# Side-chain changes in an antibody Fv against single-stranded DNA-binding protein

The target, single-stranded DNA-binding protein: MNALKNKVQLIGNLGQDPEIVNMDNGNKLAKFSIATTETYKNAQGERVDDTQWHNVVAWGKTAEIVENYLTKGKQVAVEGKLTHRSYETKEGEKRYITEVRCNELLMLGK

The starting Fv, numbered sequentially along each chain: VH: EVQLVQSGAEVKKPGSSVKVSCKASGGSSSLGYVSWVRQAPGQGLEWMGGIIAILDAANYAQKFQGRVTITADESTSTAYMELSSLRSEDTAVYYCARLGQTPNPKKIWGQGTLVTVSS VL: NFMLTQPHSVSESPGKTVTISCTRSSGKIGDNYVYWYQQRPGSAPTTVIYRYNERPSGVPDRFSGSIDSSSNSASLTISGLKTEDEADYYCQSGDIKTNLTVFGGGTKLTVL

Co-folded model of the target and the binder:
């Protein structure tokens, strides 16, 4: 399989403590968001921060690592793939969400 | 202390549908993963499926695929299981259950809902 | 697809120790957690062991769980048997890859 078909690498910081779900089959899900911040100069020469938020979902052993070691603010490197799904609000509105399905996770720094 | 409270017993005719509710109350109101398990009279426990509430993602045992729909409403802390095309062999007690959160992840079971399918 | 096989019944005297087996037909017992439930007549099941060998709060320490990879099985051990331990016991495990969850057939424990 050519991994380049759907590959994402992100380095950023957690926005909140992860949400953990334990399932009957013994599997574990961890859901968290990470912020990536890029600094550049605008047309006036001013430094500007561009912060993007990414939803990350981890399963199994990776989710256990998230549960045990990741808290709000922690810096992490994530490798995985983009996934897209929709859901319906209680008002009947269809919403779309993009998530990174985490394959590899590396805790960075402090 | 978290409790799961299920809707009351139902008597149904063959070919109809039943929808059983399961409300989480007390302690944390988050549903997490809610599973559904049934037990026919004198028989063992049979897993039907479950739902990851925060993902709105349900999975089902193959035996029930196409007849069962499991949904969740986090705003009311309530999960639902609907079983369609009922047969007499669907007569059973239907339980909902969820795993508790760390550090006390024991499974908490609802009281059960008897569904009787008879003509 | 896999099955969990339990003995249909076991019996033992008060004060003694009983072990209830749960044998997995395919896939490794050590790759998928095992849970144990107690069910008294007319009641919903309650958890006595989670994740192979952990006891939830409120479960006496005379209940213990173990696995044996050579026989591909899990065991529930109840020491110091009491008459209140008379119940049906179910093991449960899963398969993360196929997203299955399976219960064993159940074991009736009689305390004589």
């Amino acid at each position: 399989m050519n991994a380049l078909k759907n590959k994402v690498q992100l380095i950023g910081n957690l926005g909140q403590d992860p949400e953990i779900v334990n399932m009957d089959n013994g599997n574990k899900l961890a859901k968290f968001s990470i912020a990536t911040t890029e600094t550049y100069k605008n047309a006036q020469g001013e430094r500007v921060d561009d912060t993007q938020w990414h939803n990350v979902v981890a399963w199994g052993k990776t989710a256990e690592i998230v549960e045990n070691y990741l808290t709000k603010g922690k810096q992490v490197a994530v490798e995985g793939k983009l996934t897209h799904r929709s859901y319906e609000t209680k008002e009947g509105e269809k919403r779309y969400i993009t998530e990174v399905r985490c394959n590899e996770l590396l805790m960075l720094g402090k | 202390e978290v409790q799961l409270v299920q809707s009351g017993a139902e008597v149904k005719k063959p070919g109809s549908s039943v929808k059983v509710s399961c409300k989480a109350s007390g302690g944390s109101s988050s549903l997490g993963y809610v599973s559904w398990v049934r037990q026919a009279p004198g028989q063992g426990l049979e897993w039907m499926g479950g739902i990851i509430a925060i993902l709105d993602a349900a999975n089902y045992a193959q035996k029930f695929q196409g007849r069962v729909t499991i949904t969740a409403d986090e705003s009311t802390s309530t999960a639902y299981m609907e079983l369609s095309s009922l047969r007499s062999e669907d007569t059973a007690v239907y339980y909902c259950a969820r795993l508790g959160q760390t550090p006390n992840p024991k499974k908490i079971w609802g009281q059960g809902t008897l569904v009787t399918v008879s003509s | 697809n896999f099955m969990l096989t339990q003995p249909h019944s076991v019996s033992e005297s008060p004060g003694k120790t009983v072990t209830i087996s749960c044998t997995r037909s395919s896939g490794k017992i050590g790759d998928n957690y095992v849970y144990w439930y107690q069910q008294r007549p007319g009641s919903a099941p309650t958890t006595v062991i989670y994740r192979y060998n952990e006891r939830p709060s409120g479960v006496p320490d005379r209940f213990s769980g173990s696995i044996d990879s050579s026989s591909n099985s899990a065991s529930l051990t109840i020491s110091g048997l009491k008459t209140e331990d008379e119940a049906d016991y179910y093991c449960q495990s899963g398969d993360i890859k196929t997203n299955l969850t399976v219960f064993g057939g159940g074991t009736k424990l009689t305390v004589l």

All structures and binding outcomes here were predicted by computer, not measured.

## 1. Heavy-chain L99Y

Heavy-chain L99Y, in CDR-H3, was predicted to be neutral. Leucine lay against target N22 and M23, whereas the larger tyrosine kept only N22. Elsewhere, light-chain R51 gained a salt bridge to target E64 and heavy-chain T102 lost a hydrogen bond to target E67, so gains and losses may have cancelled. The starting design was retained.

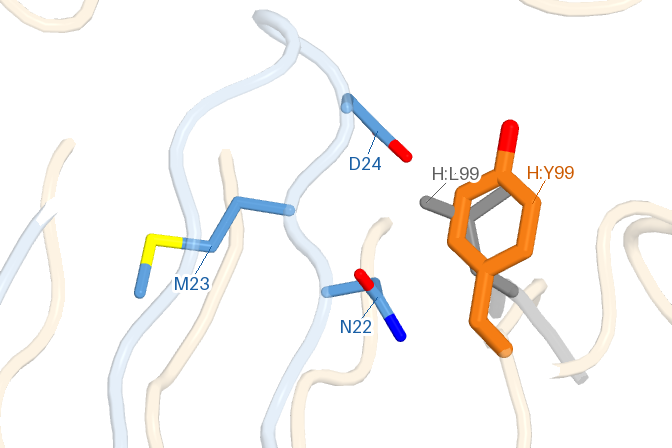
Heavy-chain L99Y, with the old side chain in gray, the new one in orange and target N22, M23 and D24 in blue. The close-ups each come from a single predicted structure, whose polar contacts are dashed; the description keeps to bonds found in a majority of the models.

## 2. Heavy-chain T102N and light-chain Y35R

Pairing heavy-chain T102N in CDR-H3 with light-chain Y35R in CDR-L1 left predicted binding about the same. Asparagine gave up threonine's hydrogen bond to target E67, while arginine formed one to the backbone of target D24, a residue the tyrosine had only grazed. The trade appeared even, and neither change was kept.

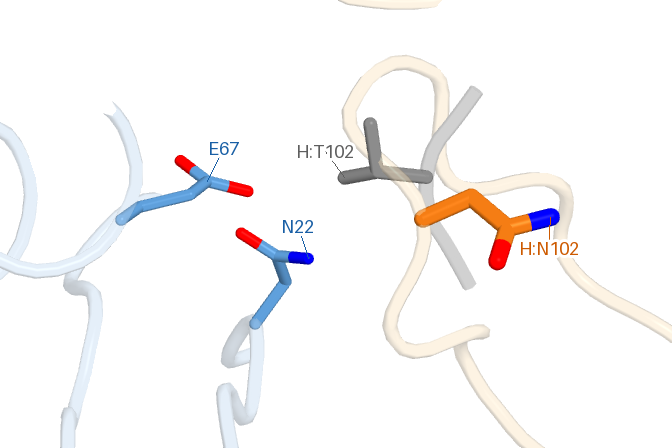
Heavy-chain T102N beside target N22 and E67.

## 3. Heavy-chain D56R

The variant with heavy-chain D56R, in CDR-H2, was predicted to bind more tightly. Aspartate had scarcely reached target Y87, but arginine rested against it. A long, positively charged side chain generally suits an aromatic ring better than a short acid does, which may explain the gain, although nearby packing also shifted. This became the best design so far.

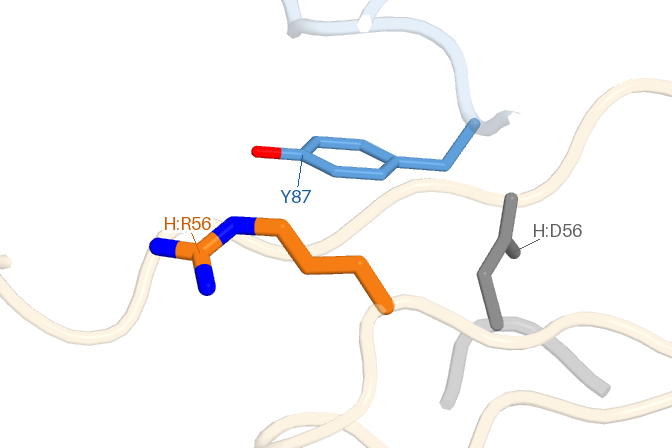
Heavy-chain D56R beside target Y87.

## 4. Heavy-chain L55F

Heavy-chain L55F, also in CDR-H2, was predicted to be damaging. Leucine fitted against target L29, K31 and V57. Phenylalanine kept the backbone hydrogen bond to target R85 but packed against R85 in place of K31, and heavy-chain I52 and I54 both lost target V21. The bulky ring may have displaced its neighbors, and the variant was dropped.

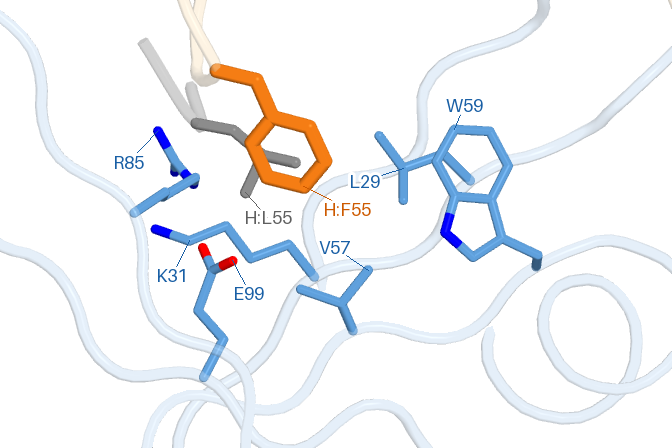
Heavy-chain L55F among target L29, K31, V57 and R85.

## 5. Heavy-chain I52V and R56S

The predicted effect of two CDR-H2 changes, heavy-chain I52V and R56S, was negative. Isoleucine had spanned target V21, M23 and W59, while valine, one carbon smaller, reached only M23. Serine still touched target Y87 but lacked arginine's length and charge. Either change could have been responsible, and neither was carried forward.

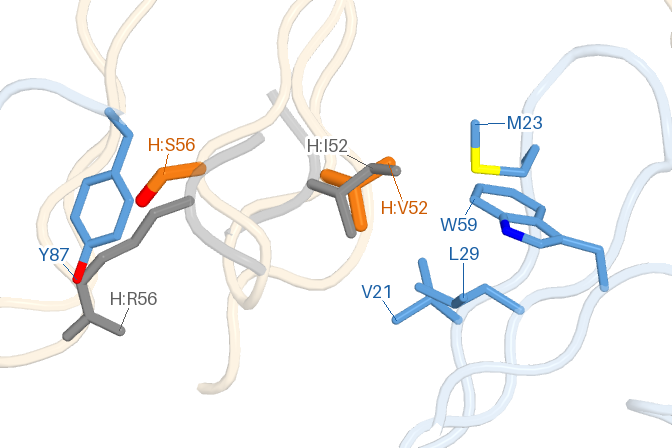
Heavy-chain I52V and R56S with target V21, M23, W59 and Y87.

## 6. Heavy-chain L55F and light-chain N99I

A variant combining heavy-chain L55F with light-chain N99I, in CDR-L3, was predicted to bind more weakly. Phenylalanine again exchanged target K31 for R85. Isoleucine stayed against target M23, but lost asparagine's contact with target W59 and its hydrogen bond to target N25. Since L55F was unfavorable alone, the part played by N99I remained unclear. Both were discarded.

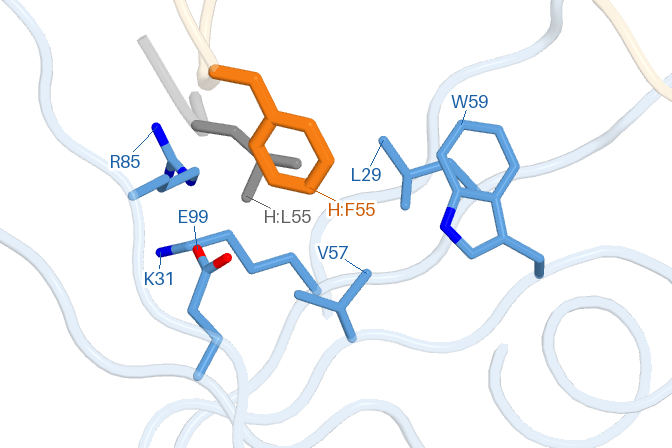
Heavy-chain L55F with target L29, K31, V57, W59 and R85.

## 7. Heavy-chain R56K

Heavy-chain R56K was predicted to be tolerated, with no clear gain. Lysine lay against target Y87 as arginine had, suggesting that a long, positive side chain was enough without arginine's particular head group. Arginine stayed in the best design so far.

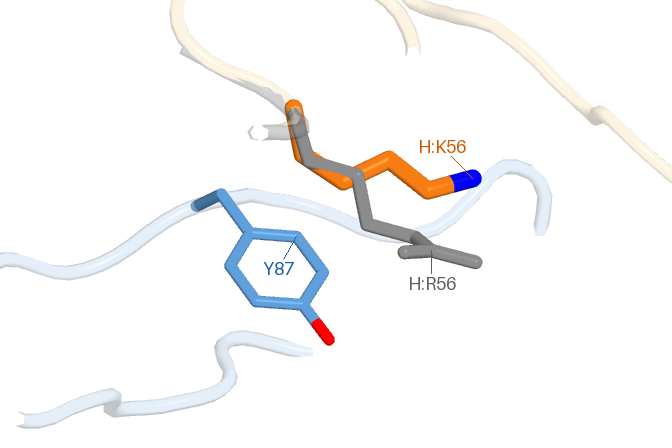
Heavy-chain R56K next to target Y87.

## 8. Heavy-chain N104Q and light-chain I96V

Heavy-chain N104Q in CDR-H3 and light-chain I96V in CDR-L3 together made little difference to predicted binding. Neither amide at heavy-chain position 104 engaged the target consistently, and valine preserved isoleucine's contact with target N27. These conservative changes left the interface much as it was and were not adopted.

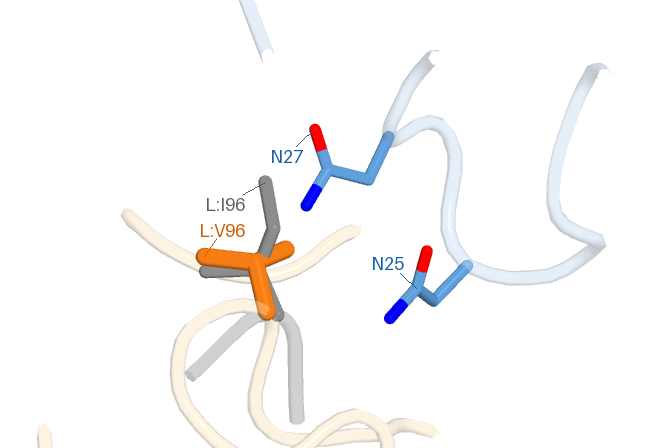
Light-chain I96V near target N25 and N27.

## 9. Heavy-chain I54H and light-chain Q92Y

Combining heavy-chain I54H in CDR-H2 with light-chain Q92Y in CDR-L3 was predicted to be damaging. Isoleucine had covered target E19, V21 and K31. Histidine lay against L29 and K31, and the backbone hydrogen bond moved from target K31 to R85. Heavy-chain I52 and L55 also lost packing.

Tyrosine gained a hydrogen bond to target D24, which glutamine had only brushed. Disturbance of the hydrophobic loop by a polar ring therefore seemed the likelier cause, though neither change was tested alone. The pair was set aside.

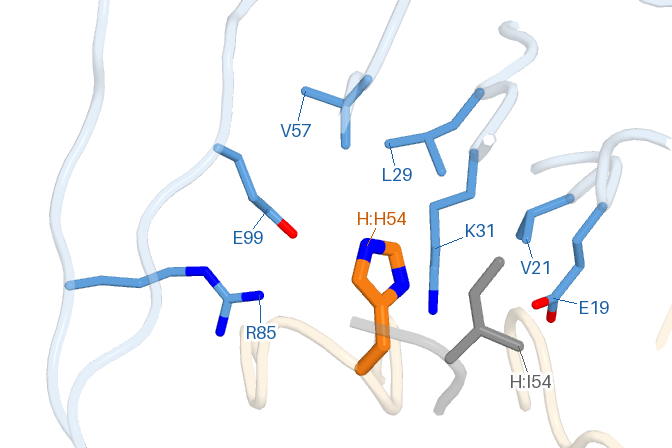
Heavy-chain I54H among target E19, V21, L29, K31 and R85.

## 10. Heavy-chain S30N and light-chain T101R

Heavy-chain S30N in CDR-H1, together with light-chain T101R in CDR-L3, was predicted to be advantageous. Threonine had hardly reached target D24, whereas arginine formed a salt bridge with it. Asparagine merely skimmed target I20, where serine had made no lasting contact.

Heavy-chain Y33 and S35 lost their hold on target D24, while the heavy-chain framework gained contacts with target E88 and K90. The new charge pair was a plausible source of the benefit, but no variant isolated it. Both changes entered the best design so far.

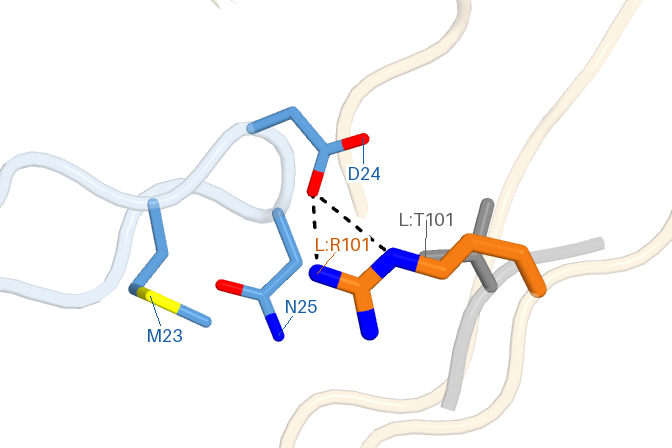
Light-chain T101R with target M23, D24 and N25.

## 11. Heavy-chain Y33K and light-chain Y35V

With heavy-chain Y33K in CDR-H1 and light-chain Y35V in CDR-L1, the Fv was predicted to bind more weakly. Lysine maintained the contact with target M23. The light-chain tyrosine, however, had been resting on target D24 and hydrogen bonding to its backbone, and the short, nonpolar valine did neither. That loss may have mattered, as may removal of the heavy-chain ring. Both tyrosines were retained.

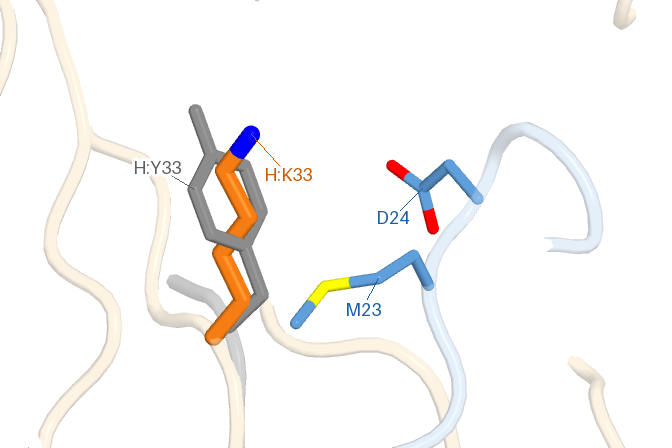
Heavy-chain Y33K beside target M23 and D24.

## 12. Heavy-chain L55F and T102V

For heavy-chain L55F with T102V, the predicted effect was strongly negative. Phenylalanine once more gave up target K31, and heavy-chain I54 lost target L29. At heavy-chain position 102, threonine and valine alike only grazed target N22. The direction matched the earlier phenylalanine variants, but the contacts did not explain the larger drop. Neither change was kept.

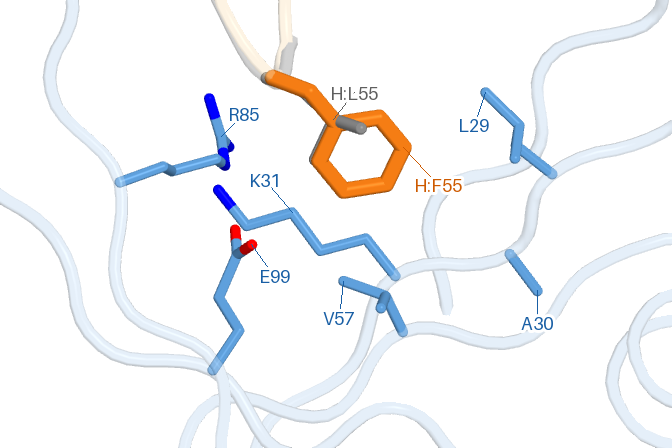
Heavy-chain L55F near target L29, A30, K31, V57 and R85.

## 13. Heavy-chain R56G and light-chain R101L

Weaker binding was predicted for heavy-chain R56G combined with light-chain R101L. Glycine had no side chain to lay against target Y87. Leucine touched target D24 and N25 but could not form arginine's salt bridge to D24. Heavy-chain Y33 and S35 regained target D24, apparently without making up the difference. The two changes could not be weighed separately, and both arginines stayed.

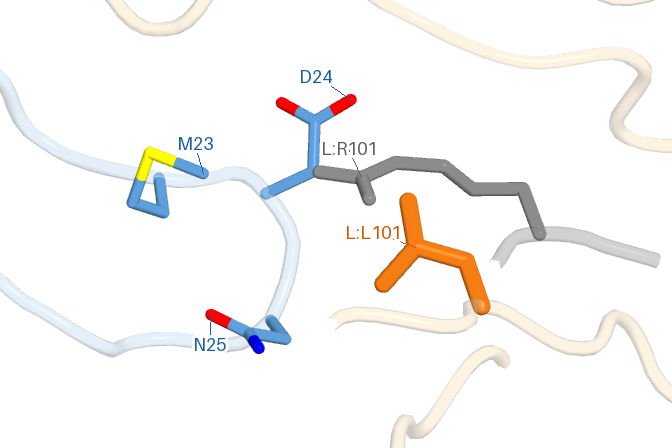
Light-chain R101L with target M23, D24 and N25.

## 14. Heavy-chain I54V

Heavy-chain I54V was predicted to be tolerated, leaving binding essentially unchanged. Valine kept the contact with target E19 and the backbone hydrogen bond to target K31, but no longer packed against target V21, L29 or K31. Isoleucine's extra reach thus seemed dispensable when a similarly branched residue took its place. The change was not adopted.

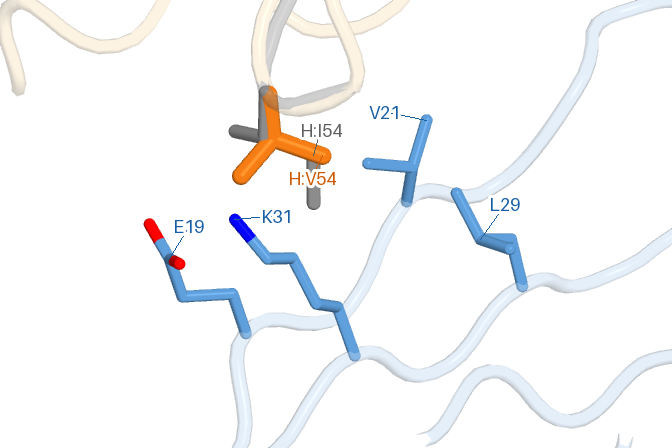
Heavy-chain I54V among target E19, V21, L29 and K31.

## The resulting design

The best design overall carried heavy-chain S30N and D56R and light-chain T101R. It was predicted to bind far more tightly than the start, with a confidently modelled interface.

Its sequence: VH: EVQLVQSGAEVKKPGSSVKVSCKASGGSSNLGYVSWVRQAPGQGLEWMGGIIAILRAANYAQKFQGRVTITADESTSTAYMELSSLRSEDTAVYYCARLGQTPNPKKIWGQGTLVTVSS VL: NFMLTQPHSVSESPGKTVTISCTRSSGKIGDNYVYWYQQRPGSAPTTVIYRYNERPSGVPDRFSGSIDSSSNSASLTISGLKTEDEADYYCQSGDIKTNLRVFGGGTKLTVL

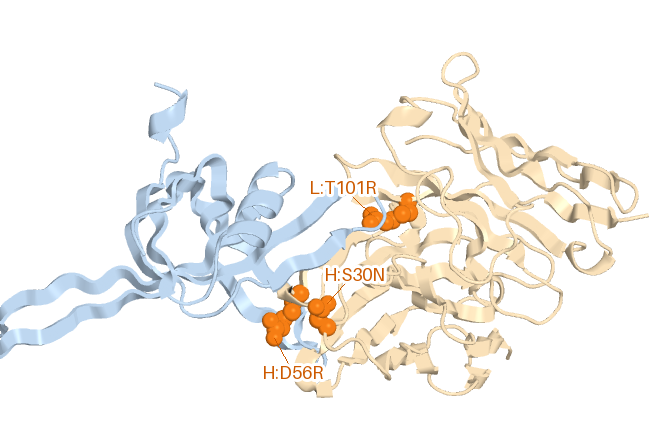
The final complex, with the target in pale blue, the Fv in pale orange and the side chains that differ from the start as orange spheres.

## What this target wants from a binder

Around the target loop bearing D24 and N25, the predictions favored positive charge and hydrogen bonding. Light-chain R101 and heavy-chain K107 formed salt bridges with target D24, light-chain Y35 bonded to its backbone, and light-chain N99 bonded to target N25. Heavy-chain Y33 and L99 covered the adjacent target M23.

On the target's strands, the predictions favored aliphatic side chains in CDR-H2: isoleucine at heavy-chain position 52 against target M23 and W59, isoleucine or valine at 54, and leucine at 55 against target L29, K31 and V57. Heavy-chain position 56 did best with arginine or lysine beside target Y87. Heavy-chain framework residues K19, T71, D73 and Y80 met target K90, though their importance was untested.

The clearest things to avoid were phenylalanine at heavy-chain position 55 and aspartate at 56. With less certainty, because the changes came in pairs, the predictions also disfavored histidine at heavy-chain 54, lysine at heavy-chain 33, smaller residues at heavy-chain 52 and 56, and nonpolar replacements for the light-chain partners of target D24 and N25.